The target is a thiamine-binding protein domain-containing protein from Archaea.

Target sequence: MIIAELKIVPLGVSGTSLSSYVSKAVKEIKNSGVEYQVHATGTVIEAPSVEKVLKVTRKAHKAVLEAGAPRAITTLTFDERTDKEEKMSDRVKKSPSKIVKIHL

Starting binder: MTPREAKLIEIRGYFINFGDHAMRHLPDLDLADDMLRTIDPFDRGARAEITGPPDDLDRQELAIIAKYRRIVRRERRRL

Predicted complex (target, then binder):
Amino acid sequence: MIIAELKIVPLGVSGTSLSSYVSKAVKEIKNSGVEYQVHATGTVIEAPSVEKVLKVTRKAHKAVLEAGAPRAITTLTFDERTDKEEKMSDRVKKSPSKIVKIHL
Amino acid sequence: MTPREAKLIEIRGYFINFGDHAMRHLPDLDLADDMLRTIDPFDRGARAEITGPPDDLDRQELAIIAKYRRIVRRERRRL
């Protein structure tokens, strides 16, 4: 399994349109069936492979553009290890929903 | 949590990532100018929602927007 963090910054948008872009990106992540956690600064994803993360990211990025953002900057960070198994639920369990509240 | 508080959290998270790109790597004037153009409708939208004296949430939102306008302008000058 691989843990990734996805950040999408739409440009040419406003504060009144921001949530519509975010919701469309998150919808694509949800529909992919991966485990995910939404934070104010990005979305943490647990996936079986790098290829799966890239496919999900492409769909989320395109959803932001298709929603009307004329430009978007997307950053993807991978965290993969092969020496032992670790899951997003173990990391989130240490600081699950509180991460969303206390990081902001 | 109120809808206004949730919006402020969302805008703060947006601008944190926005500013990370500007401070870490701003490749050209084209991106810098698009960032500045993006800031303007956030500022207009925040001010349009203020119907009386600004409260603490209004001030925080305006402060975030002003902070990141300054950051992008600074990074643009270095190009």
């Amino acid at each position: 399994m691989i843990i990734a963090e996805l950040k999408i910054v739409p440009l040419g948008v406003s504060g009144t349109s921001l949530s519509s872009y975010v919701s469309k990106a998150v919808k694509e992540i949800k529909n992919s069936g991966v485990e995910y956690q939404v934070h104010a600064t990005g979305t943490v994803i647990e996936a079986p492979s790098v290829e799966k993360v890239l496919k999900v990211t492409r769909k989320a990025h395109k959803a932001v553009l298709e929603a009307g953002a004329p430009r978007a900057i997307t950053t993807l960070t991978f965290d993969e290890r092969t020496d032992k198994e670790e899951k997003m639920s173990d990391r989130v369990k240490k600081s699950p929903s509180k991460i969303v509240k206390i990081h902001l | 949590m109120t809808p206004r508080e949730a919006k402020l959290i969302e805008i703060r998270g947006y601008f944190i990532n926005f500013g990370d790109h500007a401070m870490r790597h701003l490749p050209d004037l084209d991106l810098a100018d698009d960032m500045l153009r993006t800031i303007d409708p956030f500022d207009r939208g925040a001010r349009a929602e203020i119907t009386g004296p600004p409260d603490d949430l209004d001030r925080q939102e305006l402060a975030i927007i002003a902070k990141y306008r300054r950051i992008v302008r600074r990074e643009r000058r270095r190009l």

All structures and effects described here are computed, not measured.

## Mutant 1

The binder bearing I16V and F18N is predicted to engage the target far less tightly than the baseline, which is the starting design. In the baseline, binder Ile16 rests on target Thr41, and binder Phe18 covers target Val9 and Leu11. Shortening one and making the other polar plausibly removes hydrophobic contact, but the mutant has no reliable pose to confirm this.

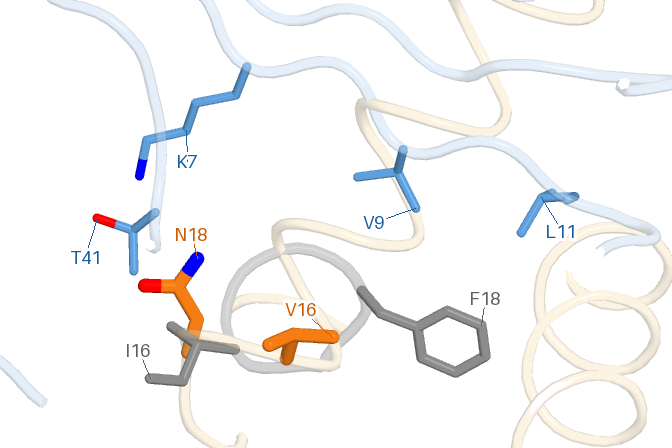
F18N and I16V overlaid on the baseline pose near target Val9, Leu11 and Thr41, with old side chains gray, new ones orange and target residues blue. Each close-up shows one of several predicted models, with close polar atoms joined by dashes; the text counts only contacts that most of the models share.

## Mutant 2

Versus the baseline, the G13V/D34E mutant is probably a much weaker binder. Binder Gly13 grazes target Ala40 and Thr41, while binder Asp34 forms a salt bridge with target Arg71. Glutamate keeps the charge, so crowding by valine is the likelier problem, though the mutations are not separated and the pose is uncertain.

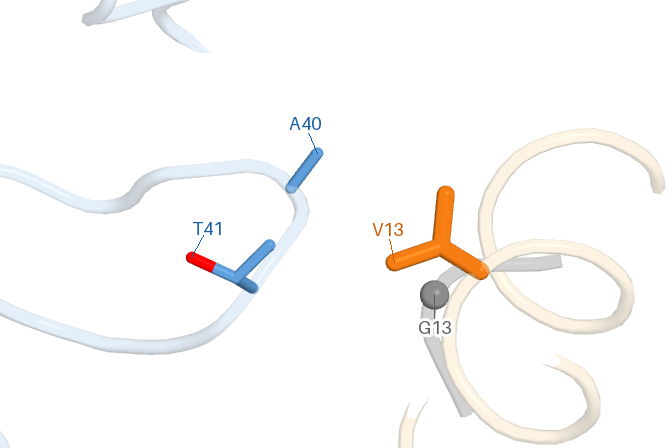
G13V beside target Ala40 and Thr41.

## Mutant 3

With E10N and R12K, predicted binding worsens. Binder Glu10 lies against target Leu18 and Ser19, whereas the shorter asparagine only brushes target Leu18 and His103. Binder Ile9 also loses target Leu104. Neither side chain at binder position 12 makes a lasting contact, which suggests that lost reach at position 10 matters more.

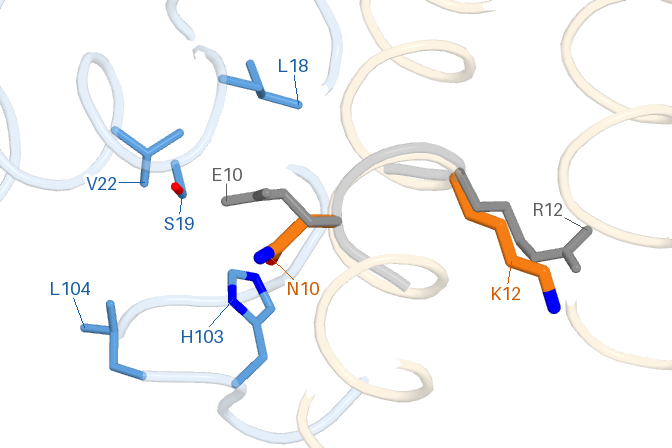
E10N and R12K, with target Leu18, Ser19, His103 and Leu104.

## Mutant 4

The binder carrying I9A and G13A is expected to hold the target much less tightly than the baseline does. Alanine trims the binder side chain that meets target Leu104, and adds a methyl where binder Gly13 approaches target Ala40 and Thr41. Either could hurt, and the model cannot place this mutant with confidence.

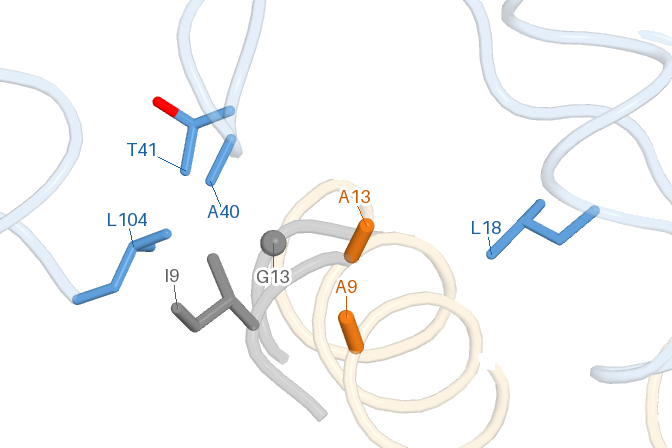
I9A and G13A overlaid on the baseline pose near target Ala40, Thr41 and Leu104.

## Mutant 5

Compared with the baseline, I16E probably gives a far weaker binder. No dependable pose emerges, but this single mutation does isolate binder position 16. Isoleucine offers target Thr41 a nonpolar surface, and a carboxylate there would likely shed water without finding a compensating charge.

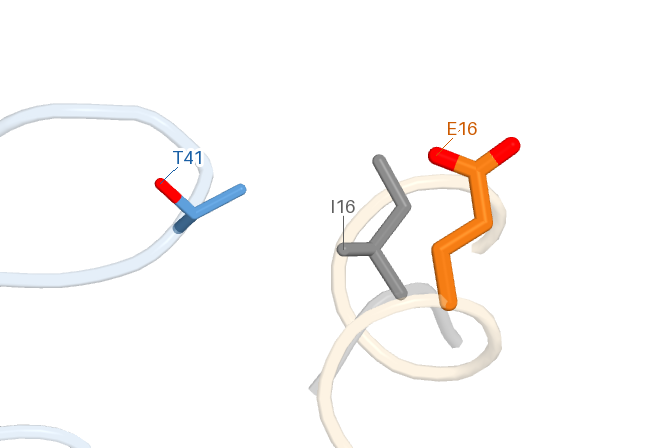
I16E overlaid on the baseline pose beside target Thr41.

## Mutant 6

For E10R and Y14F, computed binding declines. Binder Phe14 still sits against target Val9, Pro10 and Leu18, but lacks the hydroxyl that lets tyrosine hydrogen-bond to the Pro10 backbone. Binder Arg10 makes only glancing contact with target Leu18 and Ser19, and binder Ile9 loses target Leu104. Both mutations give something up, so the cost may be shared.

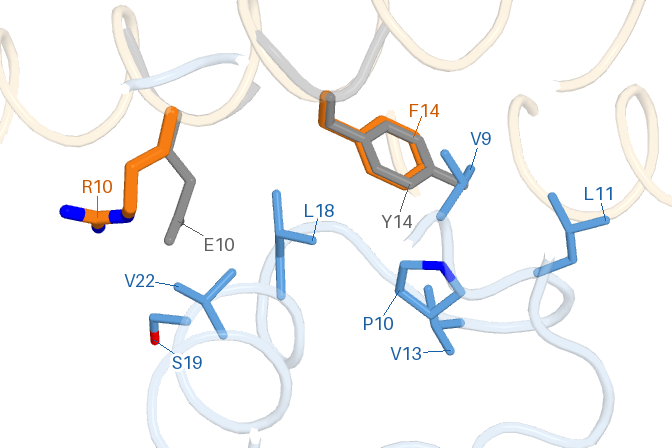
Y14F and E10R, with target Val9, Pro10, Leu18 and Ser19.

## Mutant 7

The binder bearing I11F and I16N is predicted to grip the target far less tightly than the baseline. Binder Ile11 skims target Leu18, and the phenylalanine finds no stable partner. Binder Asn16 still reaches target Thr41, but neighboring Asn17 loses its hydrogen bond to target Lys7, and binder Ile9 leaves target Leu104. Simply touching Thr41 seems insufficient.

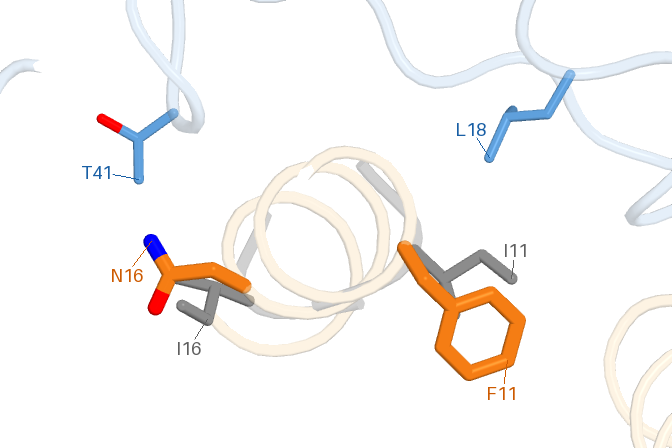
I16N and I11F, with target Leu18 and Thr41.

## Mutant 8

Versus the baseline, the K7H/F18L mutant is probably the stronger binder. Binder Leu18 keeps target Val9 but gives up target Leu11, as does binder Met35. Binder His7 brushes target Gly15, where lysine skimmed both Gly15 and Thr16, and the contact between binder Ile9 and target Leu104 disappears. These losses do not explain the gain, though leucine does keep position 18 hydrophobic. Both mutations enter the baseline.

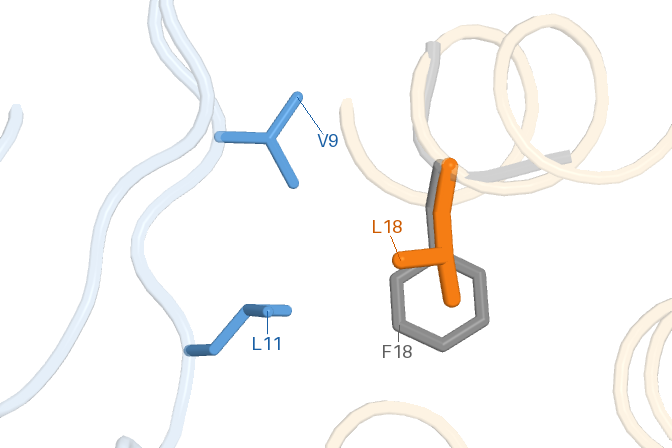
F18L beside target Val9 and Leu11.

## Mutant 9

With E10M and M23Q, modelled binding improves. Binder Met10 lies on target Leu18 and Ser19 just as glutamate does, and binder position 23 has no persistent target contact before or after. A long, uncharged side chain should suit the leucine surface better than a carboxylate, although M23Q could contribute indirectly. The pair is carried forward.

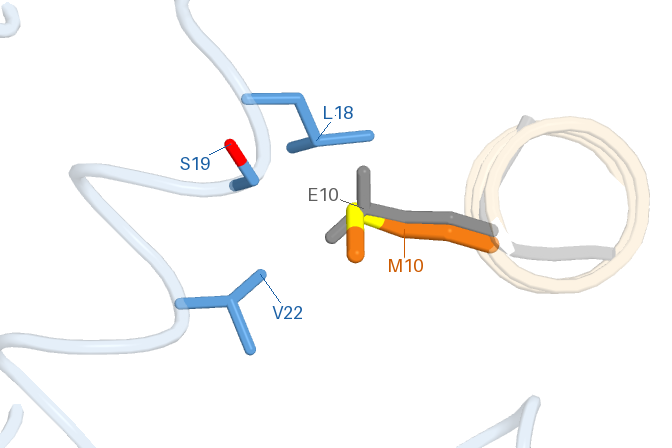
E10M beside target Leu18, Ser19 and Val22.

## Mutant 10

The binder carrying I16R and D30N is expected to engage the target less tightly than the baseline does. At binder position 30, the salt bridge to target Arg71 becomes a hydrogen bond from a neutral amide. Binder Arg16 hardly reaches target Thr41, and binder Asn17 loses its bond to target Lys7. Weakening at either site could account for the drop.

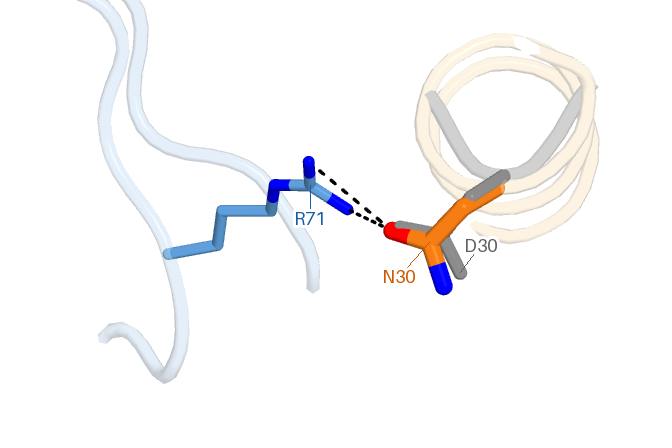
D30N beside target Arg71.

## Mutant 11

Against the baseline, M10S/N17D is probably a much weaker binder. Binder Asp17 gains a salt bridge to target Lys7, but loses the hydrogen bond that asparagine makes to the target's Thr41 backbone. Unlike the amide, a carboxylate cannot donate a hydrogen bond. Binder Ser10, meanwhile, only grazes target Leu18. The new charge pair apparently cannot repay the combined losses.

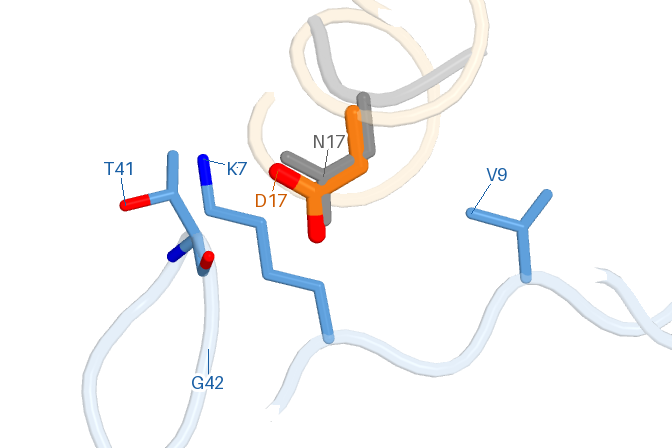
N17D with target Lys7, Val9, Thr41 and Gly42.

## Mutant 12

For I9N and H21S, predicted binding worsens sharply. In the current baseline, binder Ile9 rests on target Val100 and binder His21 on target Ile73. Smaller or more polar replacements would cover these hydrophobic residues poorly, but without a trustworthy pose that remains an inference.

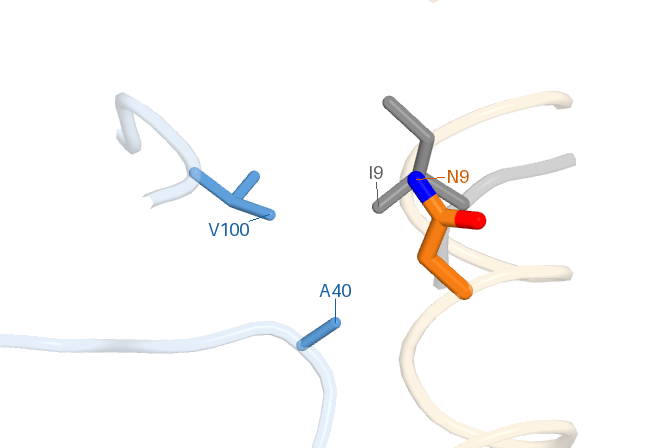
I9N overlaid on the baseline pose near target Ala40 and Val100.

## Mutant 13

The binder bearing H7N and N17A is predicted to hold the target far less tightly than the baseline. Alanine cannot make binder Asn17's hydrogen bonds to target Lys7 and the Thr41 backbone, and only brushes target Lys7 and Val9. Binder His7, which by now sits against target Gly15, gives way to an asparagine that scarcely touches it. The missing hydrogen bonds look like the larger loss.

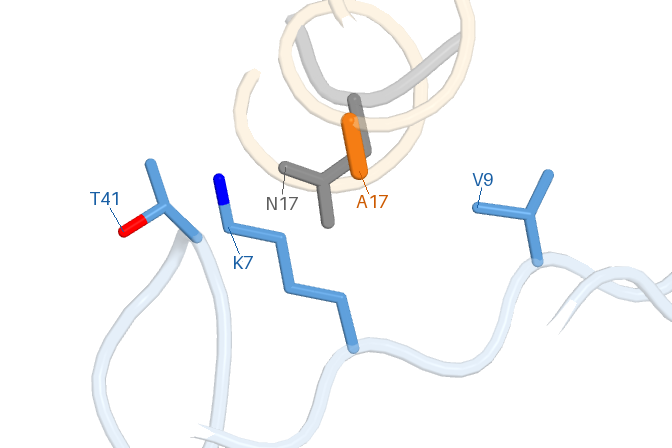
N17A with target Lys7, Val9 and Thr41.

## Mutant 14

Relative to the baseline, I9Y/M10V is probably a far weaker binder. Tyrosine may be too bulky where binder Ile9 meets target Val100. Valine lacks methionine's reach toward target Leu18 and Ser19, and is less suited to a helix. The pose is too uncertain to distinguish these explanations.

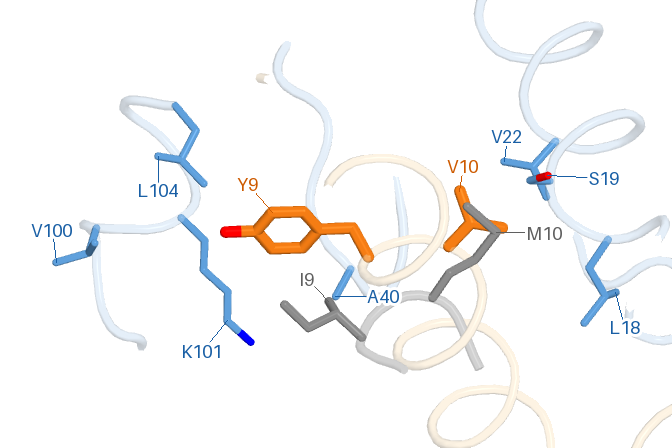
I9Y and M10V with target Leu18, Ser19, Val100 and Leu104.

## Mutant 15

With P41K alone, computed binding improves. Binder Pro41 touches target Ser14, whereas lysine lies along target Gly12 and Val13 and hydrogen-bonds to the Gly12 backbone. Binder Glu49 also gains target Thr16, while binder His7 loses target Gly15. Exposed loop backbone is a natural partner for a flexible hydrogen-bond donor, which may explain the benefit. P41K joins the baseline.

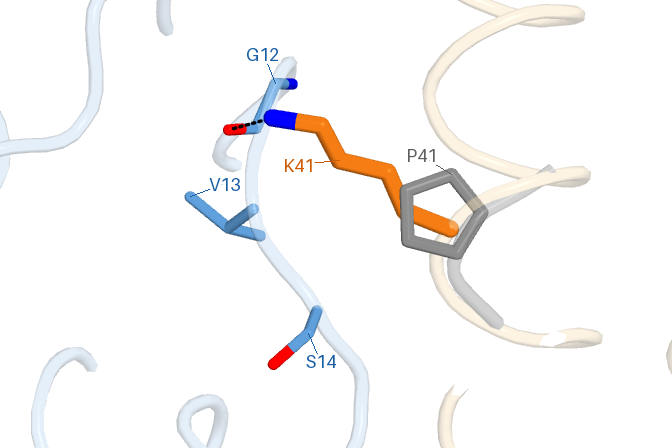
P41K with target Gly12, Val13 and Ser14.

## Mutant 16

The binder carrying N17G and F42V is expected to engage the target much less tightly than the baseline does. Binder Phe42 spans target Val13, Ser14, Gly15 and Leu18, but valine retains only Gly15. Glycine removes both of binder Asn17's hydrogen bonds. Binder Lys41 also stops packing against target Gly12, and binder Glu49 leaves target Thr16. New contacts, including a salt bridge from binder Asp20 to target Lys7, seem unable to compensate.

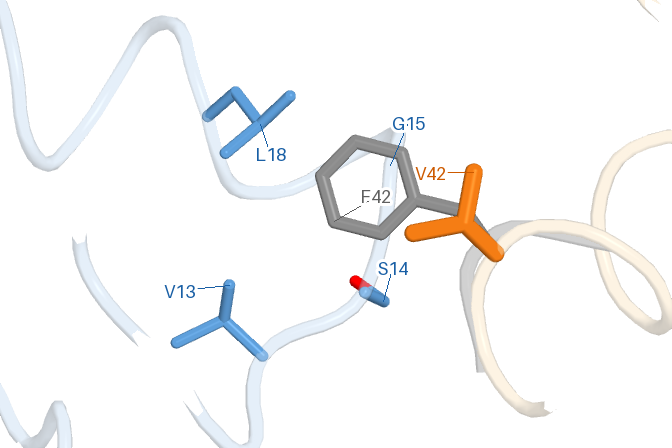
F42V with target Val13, Ser14, Gly15 and Leu18.

## The resulting design

The best design combines K7H, E10M, F18L, M23Q and P41K. It has a confidently modelled interface and is predicted to bind far better than the start.

Final binder: MTPREAHLIMIRGYFINLGDHAQRHLPDLDLADDMLRTIDKFDRGARAEITGPPDDLDRQELAIIAKYRRIVRRERRRL

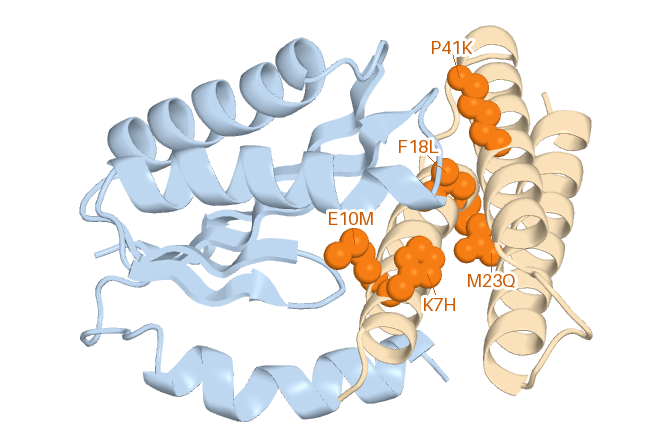
The final complex, with the target pale blue, the binder pale orange and side chains that differ from the start as orange spheres.

On the binder's first helix, the predictions favor a long nonpolar side chain, Met10, over target Leu18, along with Leu18 against target Val9 and Ile16 against target Thr41. They also favor keeping binder Tyr14 and Asn17, which combine packing with hydrogen bonds to target backbone, and binder His21 on target Ile73.

On the second helix, the favored arrangement sets binder Asp30 and Asp34 against target Arg71, with binder Leu31 alongside. Binder Thr38 and Lys41 hydrogen-bond to the target's Gly12 backbone, and binder Phe42 provides a broad aromatic cover for the neighboring residues.

The predictions argue against polar or charged residues at binder position 16, anything larger than glycine at 13, short side chains at 10 or 42, and replacing Ile9 or Asn17. Only I16E and P41K are tested alone, so the other preferences are less certain.